The target is a putative signal-transduction protein with CBS domains, from Maricaulis.

Target sequence: MIVDAILRSKGRDVITIREMATLEEAARLLDSHAIGALLVEDGAGRPIAVLSERDLVREMALHGAACLQRPVAQALTQAFVVAGRDIQLNALMVLMTERRVRHVPILEGEQLLGIISIGDVVKAKIADMEAETAALQAYIRS

Starting binder: MDDEDKEFKEFLKRQYEKFKEAGFNLPAEFFEELLFMFQEDGLSASDFDRDTLEALKKFARLPAELIERLKRRRRRRRRRR

A model of the two together, with the target as the first chain:
């Protein structure tokens, strides 16, 4: 429910990349779409990982510009962390913190519903806390 | 850590301490989690768009007003007793 609201607000379009595509191709997609992460798919089109700008920065630090010719598959260092559509907002933030990920794909079965970032979670938590603050202010006035 | 990240980290620490002292546990825990991610997980101000950063700063100001109203209500109640 909370996840559905976030996905409706930000849109459901997810930019994907094949695991055998190059990091240069990944960089172009991230830049051209002004996004921080891509969903990585295997040869069958199944989601297998998230590739982020941070992953690209790490590859550049390790291998220099030669990393751009390497496949996306060789840059994946994080476990594939996903969640279902019924995950609660606090649980999603805890998941991101404990698993050290900034983007979590939302799946229902094998269907990708979208990707939620730490920024999306923070924005939603602010909205929740603002509603609670407003309710308290109304109570105090009464 | 660049200047923007230093400022954002200090902002988060100030909000955590402010809400902790005032007894607003949910906001305090929220800012504590963000501060932890900055210190331990390499979270950066660049992980947030401008709208989100502005919303965070705006939200931080609202509890300050509420804190002052609560202090004023306590003074009024004491005078009535």
């Amino acid at each position: 429910m909370i996840v559905d609201a976030i996905l409706r607000s930000k849109g459901r379009d997810v930019i994907t990349i094949r695991e055998m595509a190059t990091l240069e191709e990944a960089a172009r997609l991230l830049d051209s779409h002004a996004i921080g992460a891509l969903l990585v798919e295997d040869g069958a089109g199944r989601p297998i990982a998230v590739l982020s700008e941070r992953d690209l920065v790490r590859e550049m630090a390790l291998h220099g510009a030669a990393c751009l010719q390497r496949p996306v598959a060789q840059a994946l260092t994080q476990a594939f962390v996903v969640a279902g559509r019924d995950i609660q907002l606090n649980a999603l933030m805890v998941l991101m913190t404990e698993r050290r990920v900034r983007h979590v794909p939302i799946l229902e079965g094998e269907q990708l519903l979208g990707i939620i970032s730490i920024g999306d979670v923070v924005k939603a938590k602010i909205a929740d806390m603002e509603a609670e603050t407003a309710a308290l202010q109304a109570y105090i006035r009464s | 850590m660049d200047d923007e990240d230093k400022e954002f980290k200090e902002f988060l620490k100030r909000q955590y301490e402010k809400f902790k002292e005032a007894g607003f546990n949910l906001p305090a825990e929220f800012f504590e989690e963000l501060l932890f991610m900055f210190q331990e997980d390499g979270l950066s101000a660049s992980d947030f768009d401008r709208d989100t950063l502005e919303a965070l700063k705006k939200f931080a100001r609202l509890p300050a007003e509420l804190i002052e109203r609560l202090k004023r209500r306590r003074r009024r109640r004491r005078r009535r007793r």

All structures and binding outcomes here are computed predictions, not measurements.

Is the D41Q, F59W, R69D variant a better binder than the starting design, our first template? Binder Asp41 forms a salt bridge with target Arg100, binder Phe59 rests on target Ile126, Met129 and Glu130, and binder Arg69 lies near the like-charged target Arg141.

Result: No, it is predicted to be a poorer binder. Gln41 hydrogen-bonds to the backbone of target Thr97, Trp59 trades target Ile126 for Thr133, and Asp69 finds no lasting partner. The larger ring may fit less well, but the three effects cannot be separated.

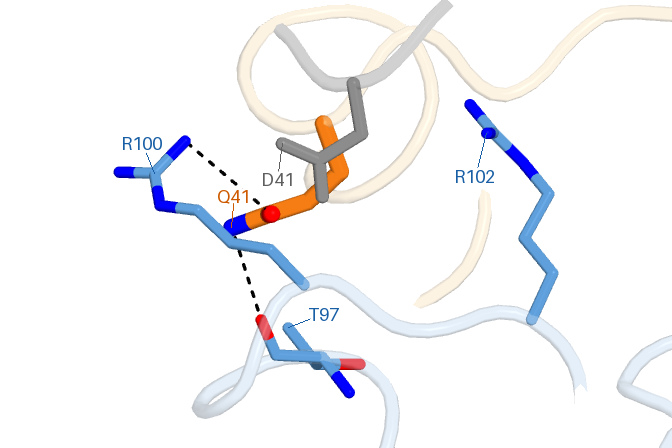
D41Q, with the old side chain gray, the new one orange, and target Thr97, Arg100 and Arg102 blue. Dashes in these pictures mark polar contacts in a single prediction; the description keeps to bonds found in a majority of the models.

Is the binder improved by P27D and E65D? Pro27, in its second helix, sits against target Met129, while binder Glu65 only grazes target Gln137.

Result: It appears not; predicted binding worsens. The variant cannot be placed reliably on the target, so its contacts are unknown. A carboxylate may be a poor neighbor for the nonpolar methionine.

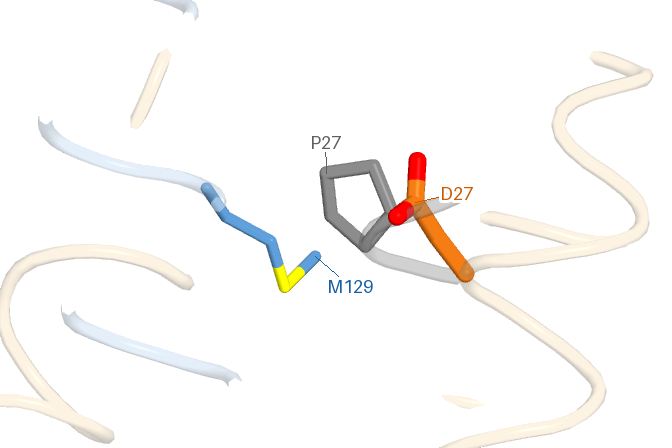
P27D beside target Met129.

What is the binding verdict on E33Q and E40R? Both lie in the binder's second helix, where Glu33 leans on target Met93 and Glu40 just brushes target Arg100.

Result: Favorable, with stronger predicted binding, and this variant becomes the template. Gln33 keeps its contact and adds a hydrogen bond to target Thr97, whose backbone accepts another from binder Arg40. These bonds may outweigh the cost of placing a positive charge near target Arg100.

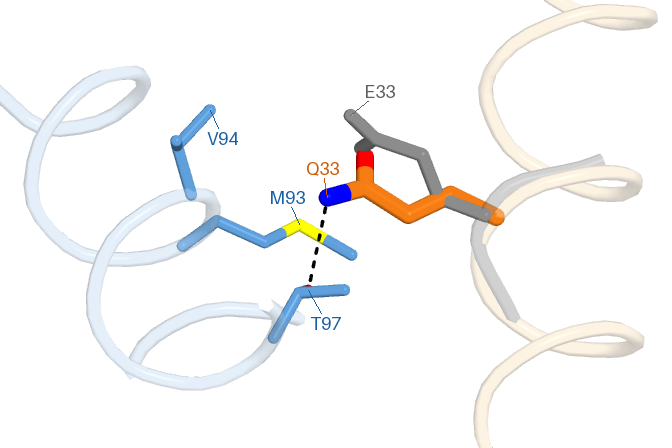
E33Q with target Met93, Val94 and Thr97.

Would the M37Q, R73T variant outcompete the template? Binder Met37 lies against target Thr97 and Ile118, and binder Arg73, in the fourth helix, hydrogen-bonds to target Tyr139.

Result: No, it is predicted to lose by a wide margin. Gln37 keeps both neighbors and hydrogen-bonds to the threonine, while Thr73 touches the tyrosine without bonding to it. Backbone hydrogen bonds to target Arg54 and Arg102 also vanish. A polar amide probably suits the greasy Ile118 poorly, though either mutation could be responsible.

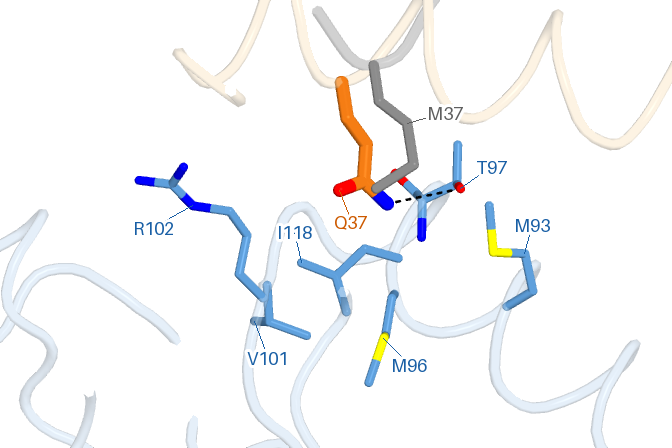
M37Q among target Met93, Met96, Thr97 and Ile118.

Does the T52S, A55I variant hold the target more tightly? In the binder's third helix, Thr52 touches target Lys123 and Ala55 touches target Ile126.

Result: Seemingly not; its modelled grip loosens. Ser52 still meets the lysine, and Ile55 reaches both target residues. The contacts do not readily explain the decline.

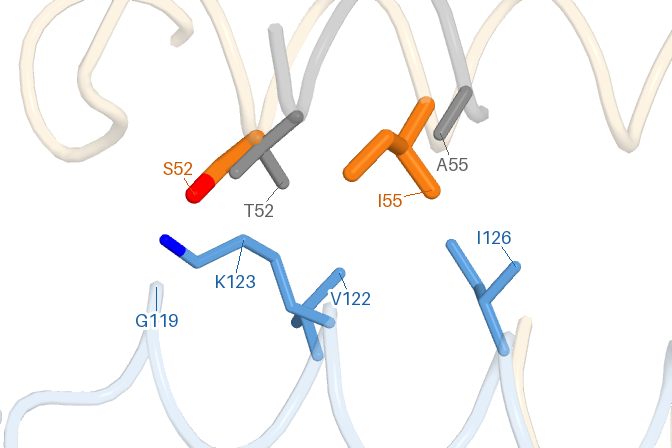
T52S and A55I with target Gly119, Val122, Lys123 and Ile126.

Should we expect D41A to boost binding? Asp41, at the end of the binder's second helix, makes a salt bridge with target Arg100 and a backbone hydrogen bond to target Arg102.

Result: Yes, a boost is predicted, and this variant becomes the template. Ala41 gives up the salt bridge but still touches Arg100 and keeps the backbone bond. Binder Leu34 and Met37 now reach target Val122, and Met37 trades target Thr97 for Met93. The small, helix-favoring alanine may let the helix settle better onto this nonpolar surface.

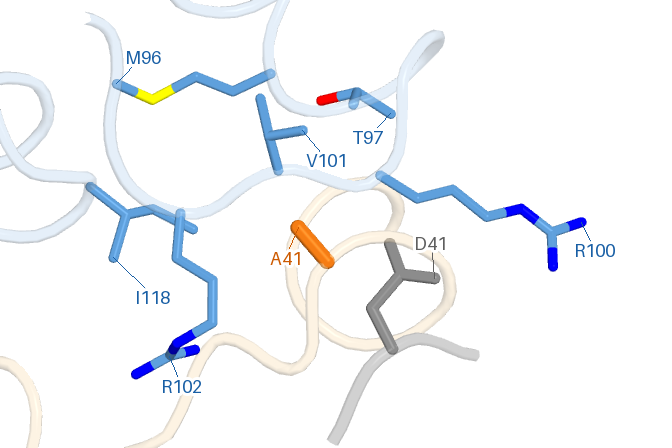
D41A with target Thr97, Arg100 and Arg102.

Is the D47N variant a better binder than the template? Asp47, in the loop after the binder's second helix, forms a salt bridge with target Arg102 and touches target Ile118.

Result: No, it is predicted to be far poorer. Asn47 keeps the isoleucine contact but loses the salt bridge. Because asparagine is nearly the same size as aspartate, the missing charge is the likely cause.

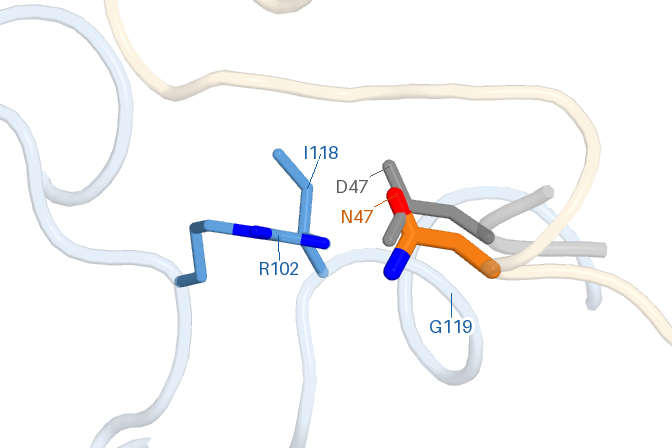
D47N with target Arg102, Ile118 and Gly119.

Is the binder improved by F30Y? Phe30, in its second helix, nestles against target Lys125, Ile126 and Met129.

Result: It appears not; predicted binding worsens sharply. Tyr30 retains only the lysine contact, and binder Arg69 loses a hydrogen bond to the backbone of target Ile140. The added hydroxyl probably fits badly in this largely nonpolar site and displaces the ring.

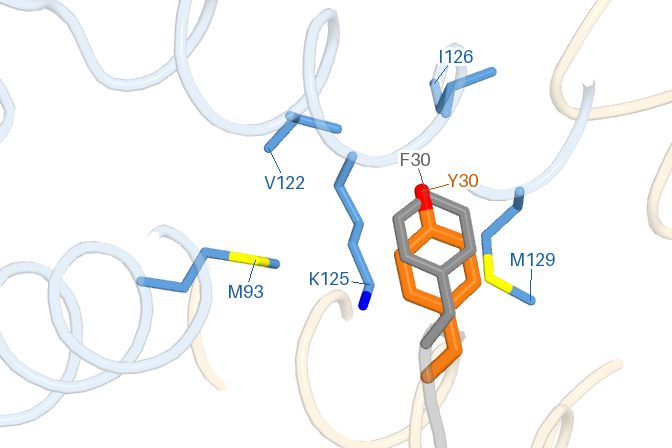
F30Y with target Lys125, Ile126 and Met129.

What is the binding verdict on L26Y and R73K? Binder Leu26 touches target Met129, while binder Arg73 has no consistent partner in this template.

Result: Indifferent, with no real change predicted, so the template stays. Tyr26 keeps the methionine and adds target Glu132, and Lys73 skims target Tyr139. Any gain may be offset elsewhere, as binder Phe30 loses touch with target Ile126.

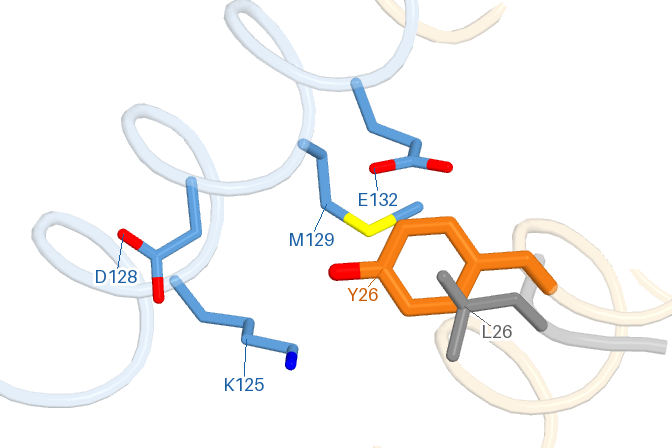
L26Y with target Lys125, Asp128, Met129 and Glu132.

Would the F30Y, L43A, F48L variant outcompete the template? Binder Phe30 meets target Lys125, Ile126 and Met129. In the binder's loop, Leu43 covers target Ile118 and Val122, and Phe48 shares that valine.

Result: No, it would be expected to lose. Tyr30 leaves target Ile126 but hydrogen-bonds to target Glu132. Ala43 exchanges both nonpolar partners for target Arg102, while Leu48 stays on the valine. Thinner hydrophobic coverage plausibly costs more than the new bond returns.

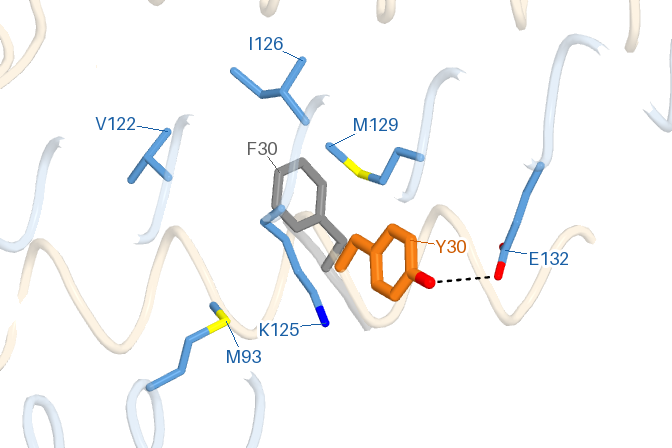
F30Y with target Lys125, Ile126, Met129 and Glu132.

Does the L34A, D47R variant hold the target more tightly? Binder Leu34 rests on target Val122, and binder Asp47 pairs with target Arg102 beside Ile118.

Result: Seemingly not; its predicted grip loosens greatly. No dependable bound arrangement emerges. Arg47 would probably repel the target arginine, and Ala34 offers less nonpolar surface, so both may contribute.

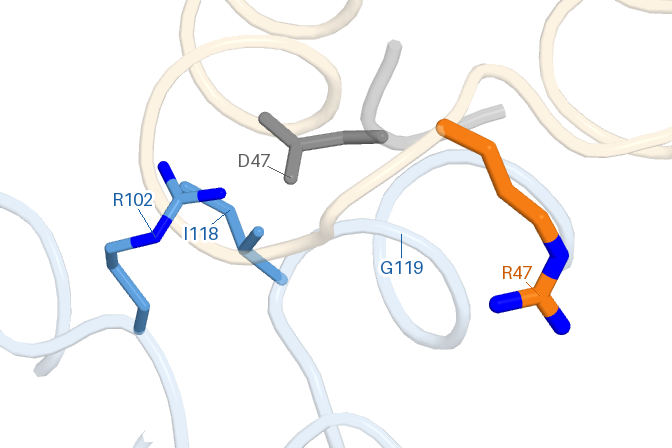
D47R, with the variant laid onto the template's pose, beside target Arg102, Ile118 and Gly119.

Should we expect R69L to boost binding? Arg69, in the binder's fourth helix, hydrogen-bonds to the backbone of target Ile140.

Result: No, expect essentially no change, and the template stays. Leu69 makes no persistent contact, while binder Leu62 picks up target Thr133. The lost hydrogen bond seems either to matter little or to be easily compensated.

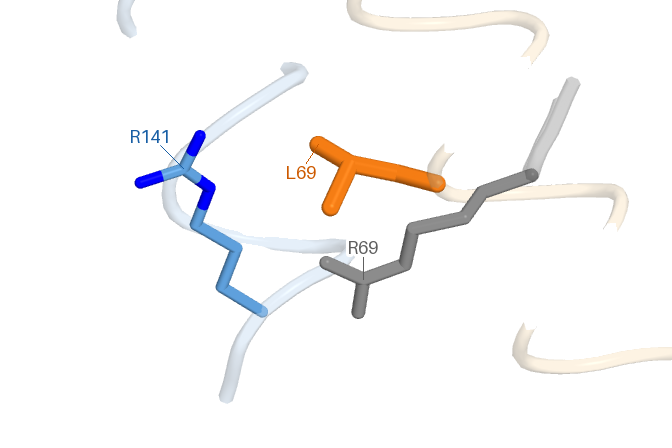
R69L, with the template laid onto the variant's pose, near target Arg141.

Is the L26M, F59N, L66F variant a better binder than the template? Binder Leu26 and Phe59 both touch target Met129, and binder Leu66 touches target Ile140.

Result: No, it is predicted to be much poorer. Met26 shifts to target Glu132, Asn59 keeps its contact and hydrogen-bonds to target Glu130, and Phe66 adds target Leu136. Less nonpolar cover over target Met129 is a plausible cause, although no mutation is tested alone.

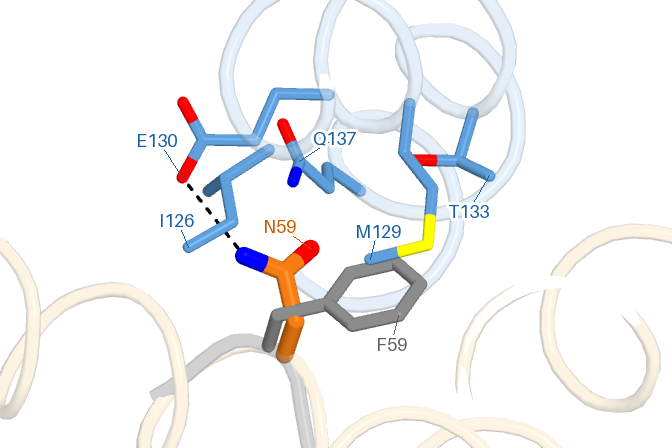
F59N with target Ile126, Met129, Glu130 and Thr133.

Is the binder improved by F48I, A55F and R73M? Its Phe48 sits on target Val122, its Ala55 scarcely reaches target Ile126 and Glu130, and its Arg73 has no regular partner.

Result: It appears not; computed binding worsens. Ile48 keeps the valine, Phe55 presses on both neighbors, and Met73 remains free. However, binder Arg40 and Ala41 leave target Arg100, and Ala41 loses its backbone bond to target Arg102. Extra bulk at position 55 may shift the binder, which would also fit the decline of the variant containing A55I.

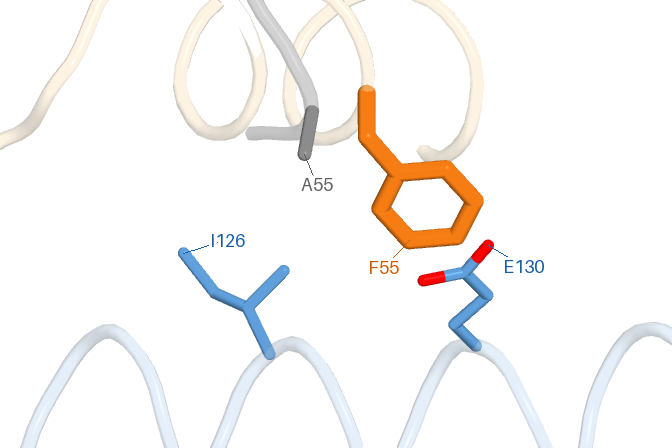
A55F with target Ile126 and Glu130.

What is the binding verdict on F30I? The ring of binder Phe30 spans target Lys125, Ile126 and Met129.

Result: Unfavorable, with much weaker predicted binding. Ile30 misses target Ile126, and more distant contacts with target Arg100 and Ile140 disappear. Taken with F30Y, this suggests that the site needs the reach and flat shape of a ring as well as nonpolar character.

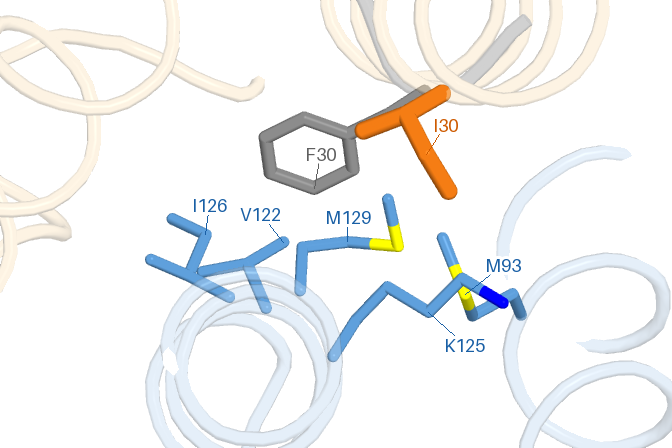
F30I with target Lys125, Ile126 and Met129.

Would the M37L, S44R, L62M variant outcompete the template? Binder Met37 contacts target Met93, Met96, Ile118 and Val122. In the binder's loops, Ser44 has no settled partner and Leu62 lightly brushes target Thr133 and Gln137.

Result: Yes, it is predicted to win, and it becomes the template. Leu37 sits against target Met96, Thr97 and Ile118, Arg44 approaches the like-charged target Arg54, and Met62 only grazes target Thr133. The less flexible leucine may suit the nonpolar patch, but the contacts do not establish which mutation helps.

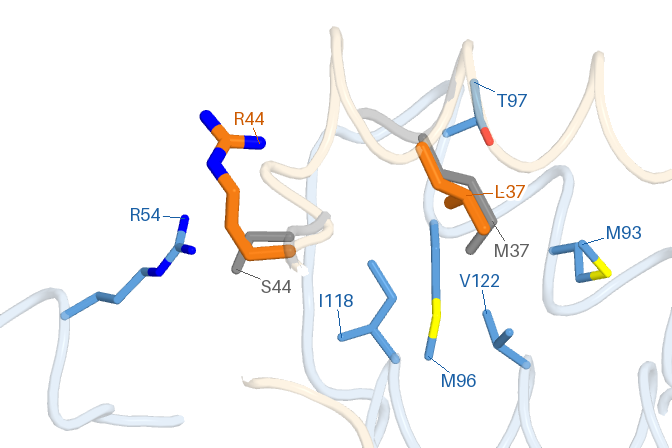
M37L and S44R with target Arg54, Met96, Thr97 and Ile118.

This last variant is the best overall, carrying E33Q, M37L, E40R, D41A, S44R and L62M. It is predicted to bind far better than the starting design, and its interface is modelled with confidence.

Final binder: MDDEDKEFKEFLKRQYEKFKEAGFNLPAEFFEQLLFLFQRAGLRASDFDRDTLEALKKFARMPAELIERLKRRRRRRRRRR

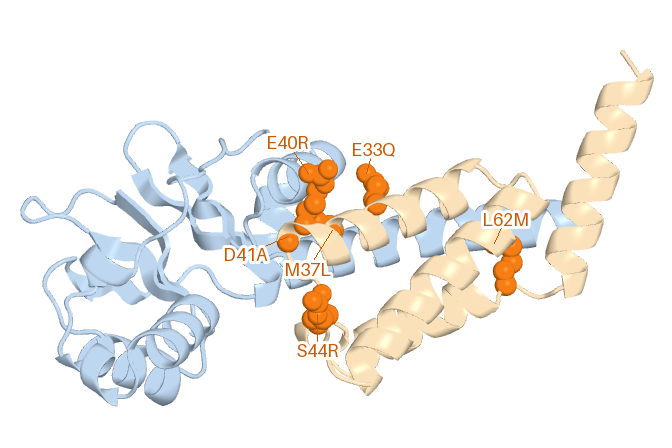
The whole final complex, with the target pale blue, the binder pale orange, and side chains that differ from the start as orange spheres.

The predictions favor a binder that covers the target's Met93, Met96, Ile118, Val122, Ile126 and Met129 with mostly nonpolar side chains. Binder Phe30 has the clearest support, since both replacements are very costly on their own. Binder Pro27, Leu34, Leu37, Leu43, Phe48, Leu56 and Phe59 complete this surface, though their individual contributions are not isolated.

Beside that patch, the predictions favor a negative charge at binder position 47, facing target Arg102, and a small alanine at 41, even at the price of a salt bridge. Binder Gln33 and Arg40 are favored as a pair near target Thr97. Positions 69 and 73 in the binder's fourth helix appear more tolerant.

The predictions argue most directly against removing the charge of binder Asp47 or replacing its Phe30 with tyrosine or isoleucine. Less certainly, because these mutations come in combinations, they discourage polar side chains at binder positions 27, 37 and 59, trimming the leucines at 34 and 43, and adding bulk at 55.